# Mutations in a two-helix minibinder against monotreme interleukin-1

The binder covered a surface of monotreme interleukin-1 formed by strands and adjoining loops, where hydrophobic and charged side chains lay side by side. All structures and binding effects described here were computed and await experimental confirmation.

Target: MCSLPLARYYIIKNAEQKALYLRNDQLLAGDPGTENGSPERVCVLPNRALDPSKFPIIIGIQGGSRCLACAETGEEPKLQLEDVTIEDLYKGGERATRFTFYRSSCGDAFRLEAAARPGWFLCTPPEPWQPLALSSEAGASTRTQFYFELSR

Starting binder: VSEEFLQDIEFWINMNADIAMSFIKRKAREARSSGSEDAGELKRKIREALEEEAEEMLEEFEAQQ

Structure prediction before any mutation:
């Protein structure tokens, strides 16, 4: 019997209270409302192969059947959603690095830095209903600030 | 108790504490702007939420034994 920890589920919101919605195979940041359906619930597990003081987490969607990934595609990394289970990544050690984000505090919010590409952070574009992305201008920008709300 | 279990428990305690502190800081900022919410009541709500989460994690561990 596998003795895995039970993942916790969250709603992630940005500084403008936009939530994430899965549409057309992309995570879009948009205003919550009954007409927009339910926000995507993310699940989180630690990456135990990386430095725990940096709070390395793996972020899954659709019940952990797909995960956020930093794709190394040239000069700039891109955020992708890949069909891999969060459980497999949790067991995968250093092989899960491109699926790992370091969670740090920023005032009363958090930032999520791609472990595979230091200096690049999850961000929401300024236009509504645009895909969650990666940005290298994360330091002082509120577009890289997120809040977690326990969904369970 | 395995080393992996202790690492996971520490991770979840820290994660939940950080989220609770983020919530507290936001509510404190909002209260200063509006001059309203009792700090003691906010502290109690946060303590209760953290205790509930810790109990759930222990129950899940015991169910997996």

Residues belong to the binder unless identified as the target's.

## Q to R at position 7, D to K at 18, I to E at 19

In the first helix, Q7 grazed target R48, D18 paired with target R103, and I19 rested on target Y10, F110 and F148. The mutations were predicted to be favorable and were kept. E19 took over the salt bridge and hydrogen-bonded to target Y10, K18 lay against target F55 and F110, and R7 made no lasting contact. Position 19 may have offered an acid the better setting.

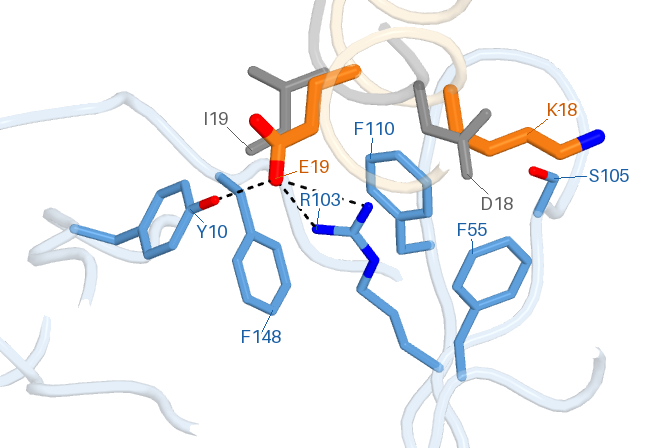
I to E at 19 and D to K at 18 near target Y10, R103 and F110, with old side chains gray, new ones orange and target residues blue. These views use one predicted model apiece and draw its polar contacts as dashes; the text follows the consensus of the predictions, so the two can differ.

## F to R at position 11, S to P at 22, K to A at 25

F11 sat against target P46, F55 and I57, while S22 and K25 met target D108. In this mutant, predicted interaction was strongly disfavored. No reliable complex emerged. A charge in the hydrophobic patch or a proline within the helix could have been responsible.

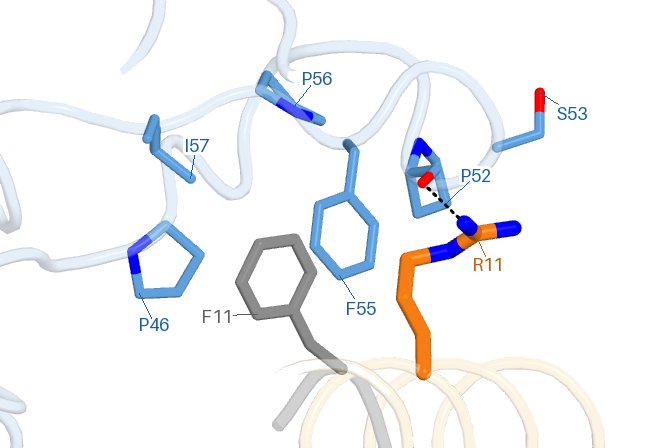
F to R at 11 beside target P46, F55 and I57.

## I to Y at position 9, N to A at 16, E to Q at 60

I9 and the second helix's E60 brushed target L6, and N16 brushed target Y10. Predicted binding surpassed the best design so far, and all three mutations were retained. Y9 and Q60 settled against target L6, A16 grazed target R8, and E19 gained a salt bridge to that arginine. Fuller coverage of this region probably helped.

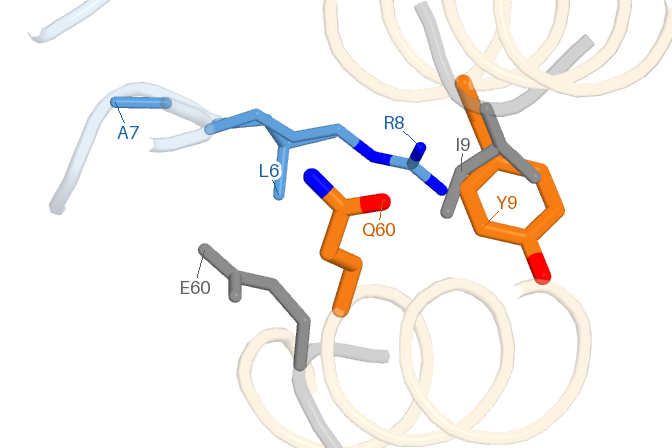
E to Q at 60 and I to Y at 9 near target L6, with the old binder superimposed on the new pose.

## F to L at position 11, E to D at 19, R to F at 29

F11 covered the hydrophobic patch, E19 bridged target R8 and R103, and R29 paired with target D108. Per the model, these mutations probably lowered affinity sharply. L11 lost target F55 and I57, and F29 found no partner. D19 kept its salt bridges but lost target F110, suggesting that reach mattered alongside charge.

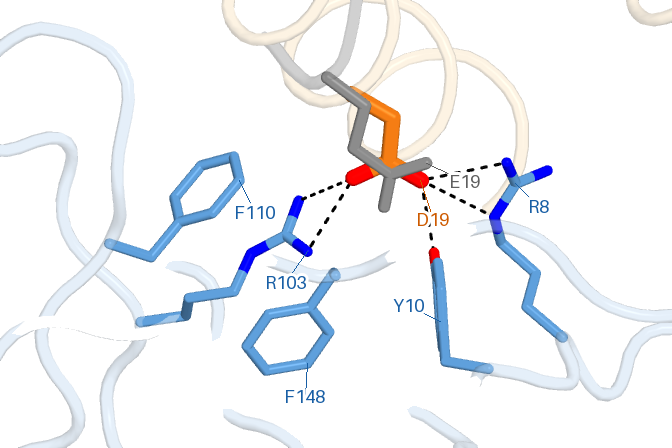
E to D at 19 among target R8, Y10, R103 and F110.

## R to K at position 7, R to P at 26

R7 had no stable partner, whereas R26 lay against target D108 and Y147. The predicted effect was unfavorable. K7 remained free, and P26 lost the tyrosine contact. Proline, lacking a backbone NH, may also have strained the helix.

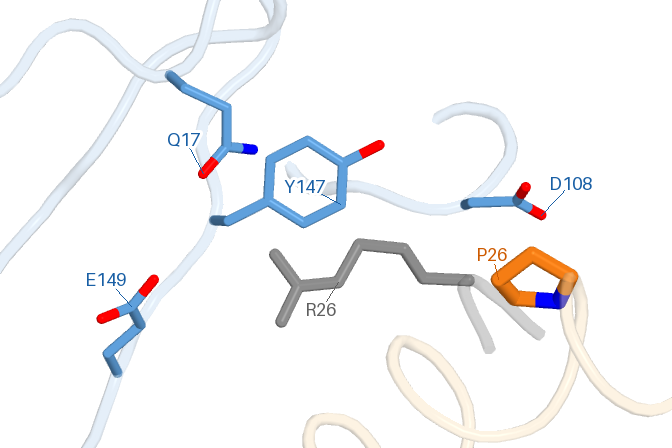
R to P at 26 near target D108 and Y147.

## F to Q at position 11, E to D at 52

F11 contacted target P46, P52, F55 and I57, and E52 in the second helix touched target L150. Interaction was expected to be heavily disfavored in this mutant. Q11 retained only target P46, and D52 scarcely reached the target. A polar amide was probably a poor substitute for the ring.

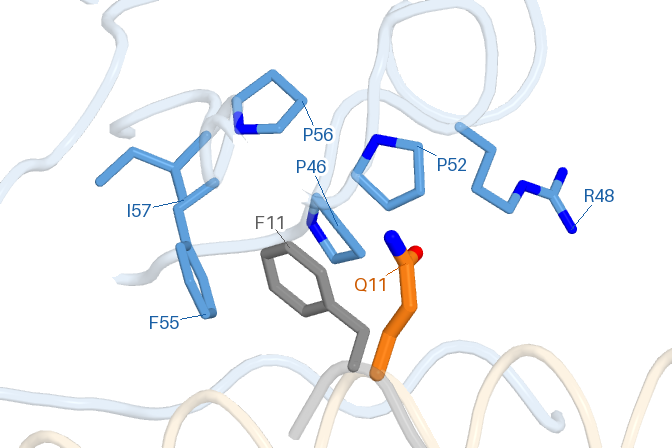
F to Q at 11 beside target P46, P52, F55 and I57.

## E to L at position 4, R to V at 29

Near opposite ends of the first helix, E4 and R29 formed salt bridges with target R48 and D108. Modelled binding fell below the best design so far. L4 still touched its arginine, while V29 disengaged. Losing both charge pairs was the likely cost.

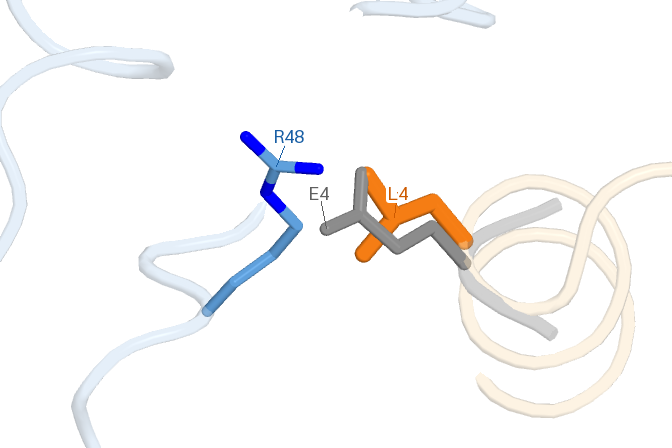
E to L at 4 beside target R48.

## F to I at position 5, K to L at 18

F5 rested on target L6, and K18 on target F55 and F110. The model suggested that these mutations reduced affinity. L18 kept both aromatic partners, but I5 lost its contact, and M15's backbone hydrogen bond to target R103 disappeared. Either loss may have contributed.

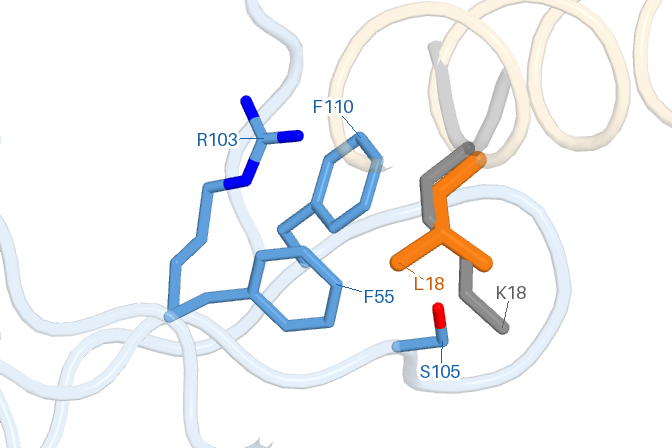
K to L at 18 near target F55 and F110.

## E to W at position 4, M to Q at 15, E to Y at 56

E4 paired with target R48, M15 lay against target F55 and R103, and E56 touched target R8 and L150. The combination was computed to be unfavorable. W4 moved to target P5, Q15 hydrogen-bonded to target R103, and Y56 added target R152. These contacts apparently did not repay the lost salt bridge or methionine's hydrophobicity.

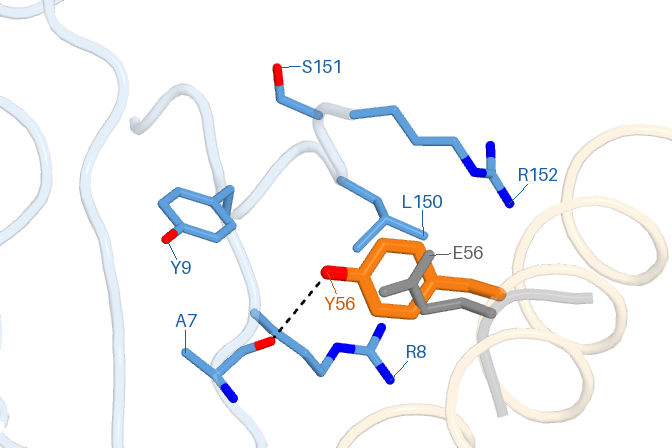
E to Y at 56 near target R8, L150 and R152.

## F to Y at position 11, R to Y at 29, E to F at 52

F11 occupied the hydrophobic patch, R29 paired with target D108, and E52 touched target L150. In this mutant, predicted interaction was disfavored. Y11 hydrogen-bonded to the backbone of target P56 but lost target I57. Y29 formed no stable contact, and F52 added target R152. The preserved ring may explain a milder decline than in the other position 11 mutants.

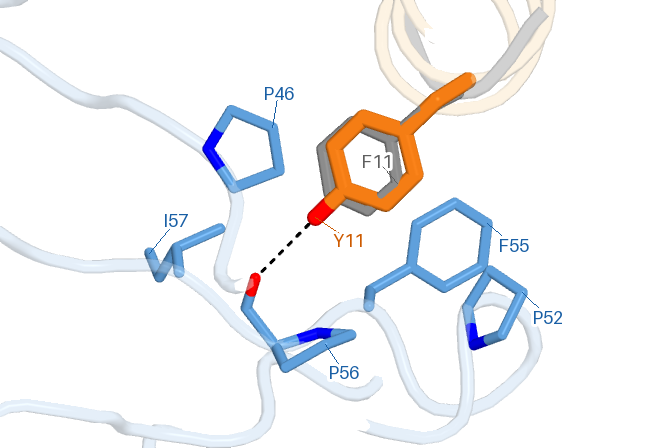
F to Y at 11 beside target F55, P56 and I57.

## M to I at position 15, E to Q at 19, R to I at 26

M15 and E19 both engaged target R103, while R26 met target D108 and Y147. Predicted binding was far weaker than for the best design so far. Both isoleucines kept their predecessors' side-chain partners, though the backbone hydrogen bond at 15 vanished. Q19 hydrogen-bonded to target R103 but could form no salt bridges, implicating the lost charge.

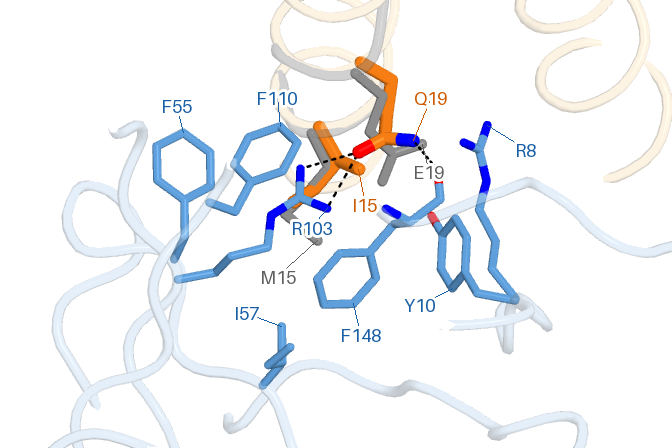
E to Q at 19 and M to I at 15 near target R8, Y10, F55 and R103.

## E to L at position 19, R to Q at 26

E19 joined target R8, Y10 and R103, and R26 lay beside target D108 and Y147. According to the model, affinity probably dropped steeply. The complex could not be placed with confidence. Leucine could not satisfy the arginines, a plausible cause, although position 26 also lost its charge.

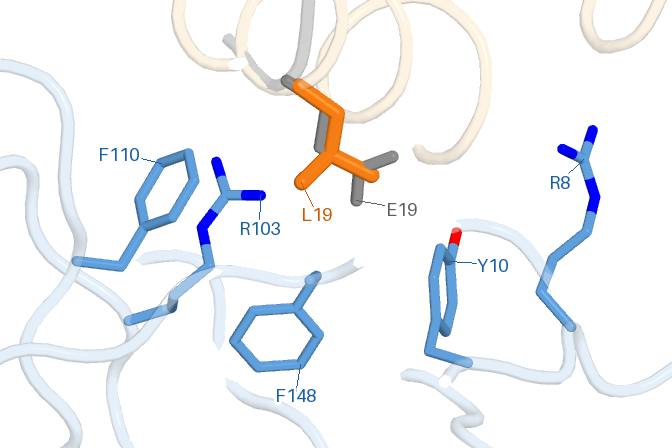
E to L at 19 among target R8, Y10 and R103.

## S to N at position 22, M to Y at 57

S22 hydrogen-bonded to the backbone of target D108, and M57 grazed target R8. The mutations were predicted to be unfavorable. N22 bonded instead to the backbone of target A109, and Y57 pressed against target R8, which lost its salt bridge to E19. The added bulk may have disturbed that pairing.

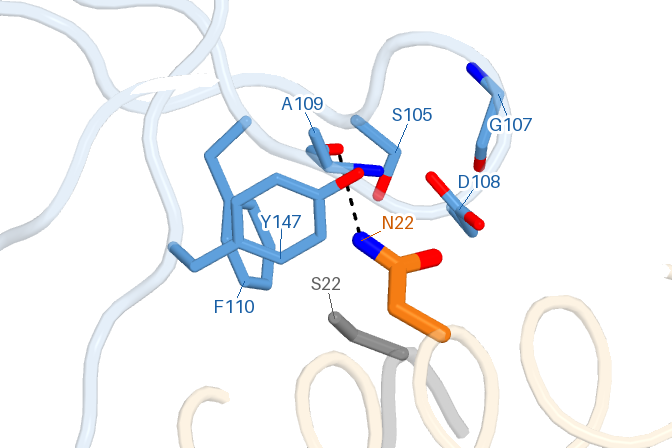
S to N at 22 near target D108, A109 and F110.

## W to N at position 12, S to A at 22

W12 spanned target L6, R8, V44 and P46, while S22 met target D108 and F110. Computed interaction was favored in this mutant, which was carried forward. N12 preserved a hydrogen bond to the backbone of target L6 but covered less surface, and A22 fitted against serine's former partners. M15 and E19 gained target I57 and F148, respectively, so smaller neighbors perhaps let the helix seat better.

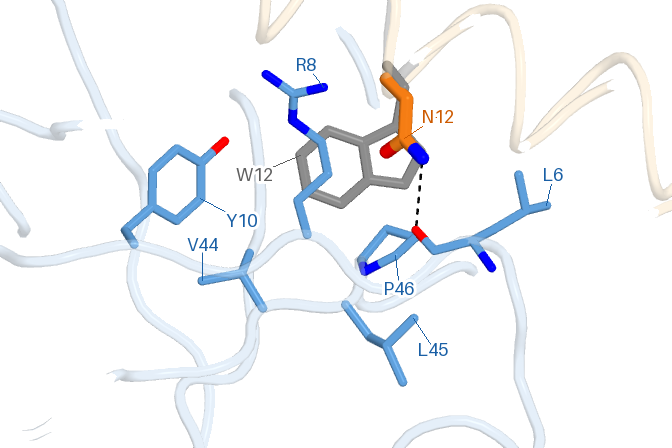
W to N at 12 near target L6, R8, V44 and P46.

## L to A at position 50, E to D at 62

Neither second-helix residue had a steady target contact. Predicted binding was poorer than for the best design so far. The replacements had none either, leaving the decline unexplained by contacts.

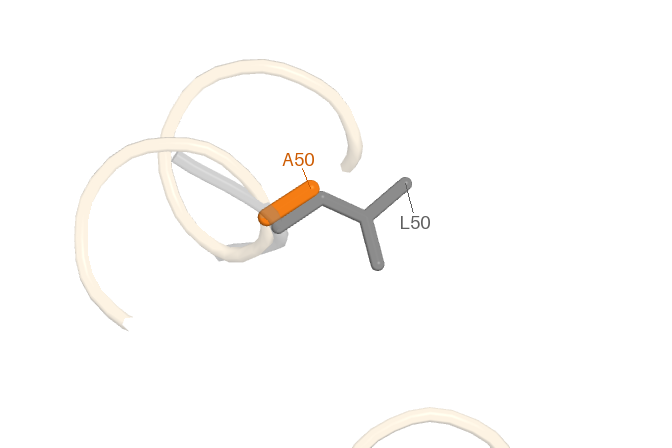
L to A at 50, with no target residue close enough to draw.

## M to R at position 21, G to P at 35, E to D at 59

M21, E59 and the connecting loop's G35 all lacked stable target partners. Per the model, the mutations probably left affinity about unchanged, and they were not kept. R21 and P35 stayed free, while D59 paired with target R152, a bridge whose exposure perhaps limited its value.

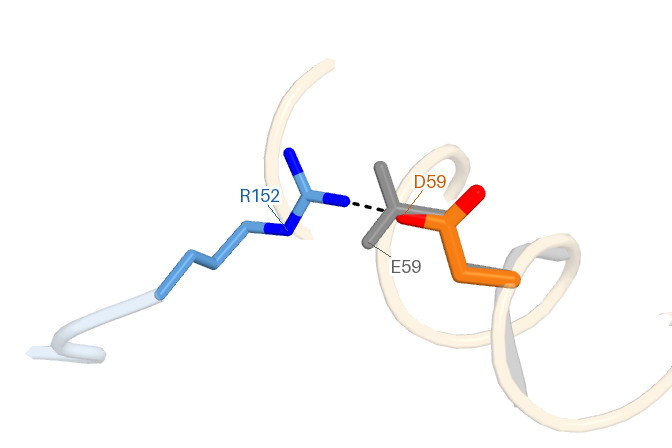
E to D at 59 beside target R152.

## A to L at position 20, M to L at 57

A20 had no lasting target contact, and M57 only grazed target R8. The predicted effect was favorable, and both mutations were kept. The leucines added no contacts, although E56 now rested on target R152. Better packing between the helices was possible, but the interface offered little explanation.

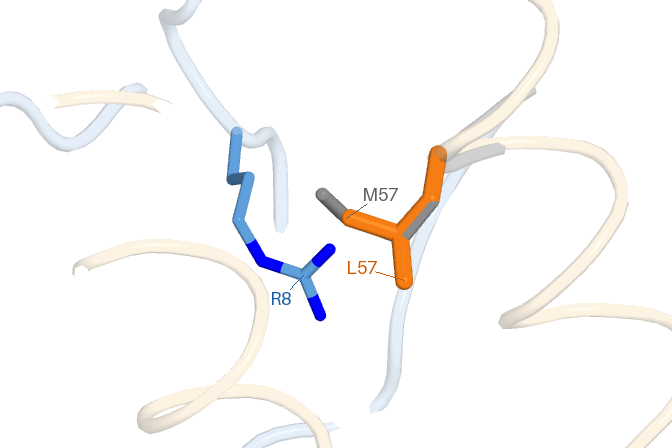
M to L at 57 beside target R8.

## The resulting design

This last mutant was the best overall, with predicted binding far better than at the start and a confidently modelled interface. It carried R7, Y9, N12, A16, K18, E19, L20, A22, L57 and Q60.

Final binder: VSEEFLRDYEFNINMAAKELMAFIKRKAREARSSGSEDAGELKRKIREALEEEAEELLEQFEAQQ

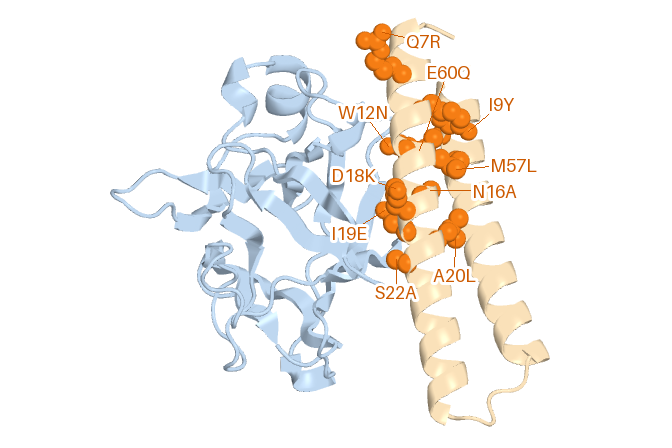
The final complex, with the target pale blue, the binder pale orange and mutated side chains as orange spheres.

Because mutations always came in groups, preferences at single positions remained inferences. The predictions most clearly favored phenylalanine at 11, against the target's patch of P46, P52, F55 and I57, and glutamate at 19, with the charge and length to engage target R8, Y10, R103 and F110. Between them, M15 supplied flexible hydrophobic packing.

Around this core, the predictions favored an acid at 4 facing target R48, an aromatic ring at 5 against target L6, arginines at 26 and 29 near target D108, and compact residues at 12 and 22. Second-helix acids complemented target R8 and R152. They argued against polar or nonaromatic residues at 11, shorter or neutral ones at 19, proline within the first helix, and trading the flanking salt bridges for hydrophobic side chains.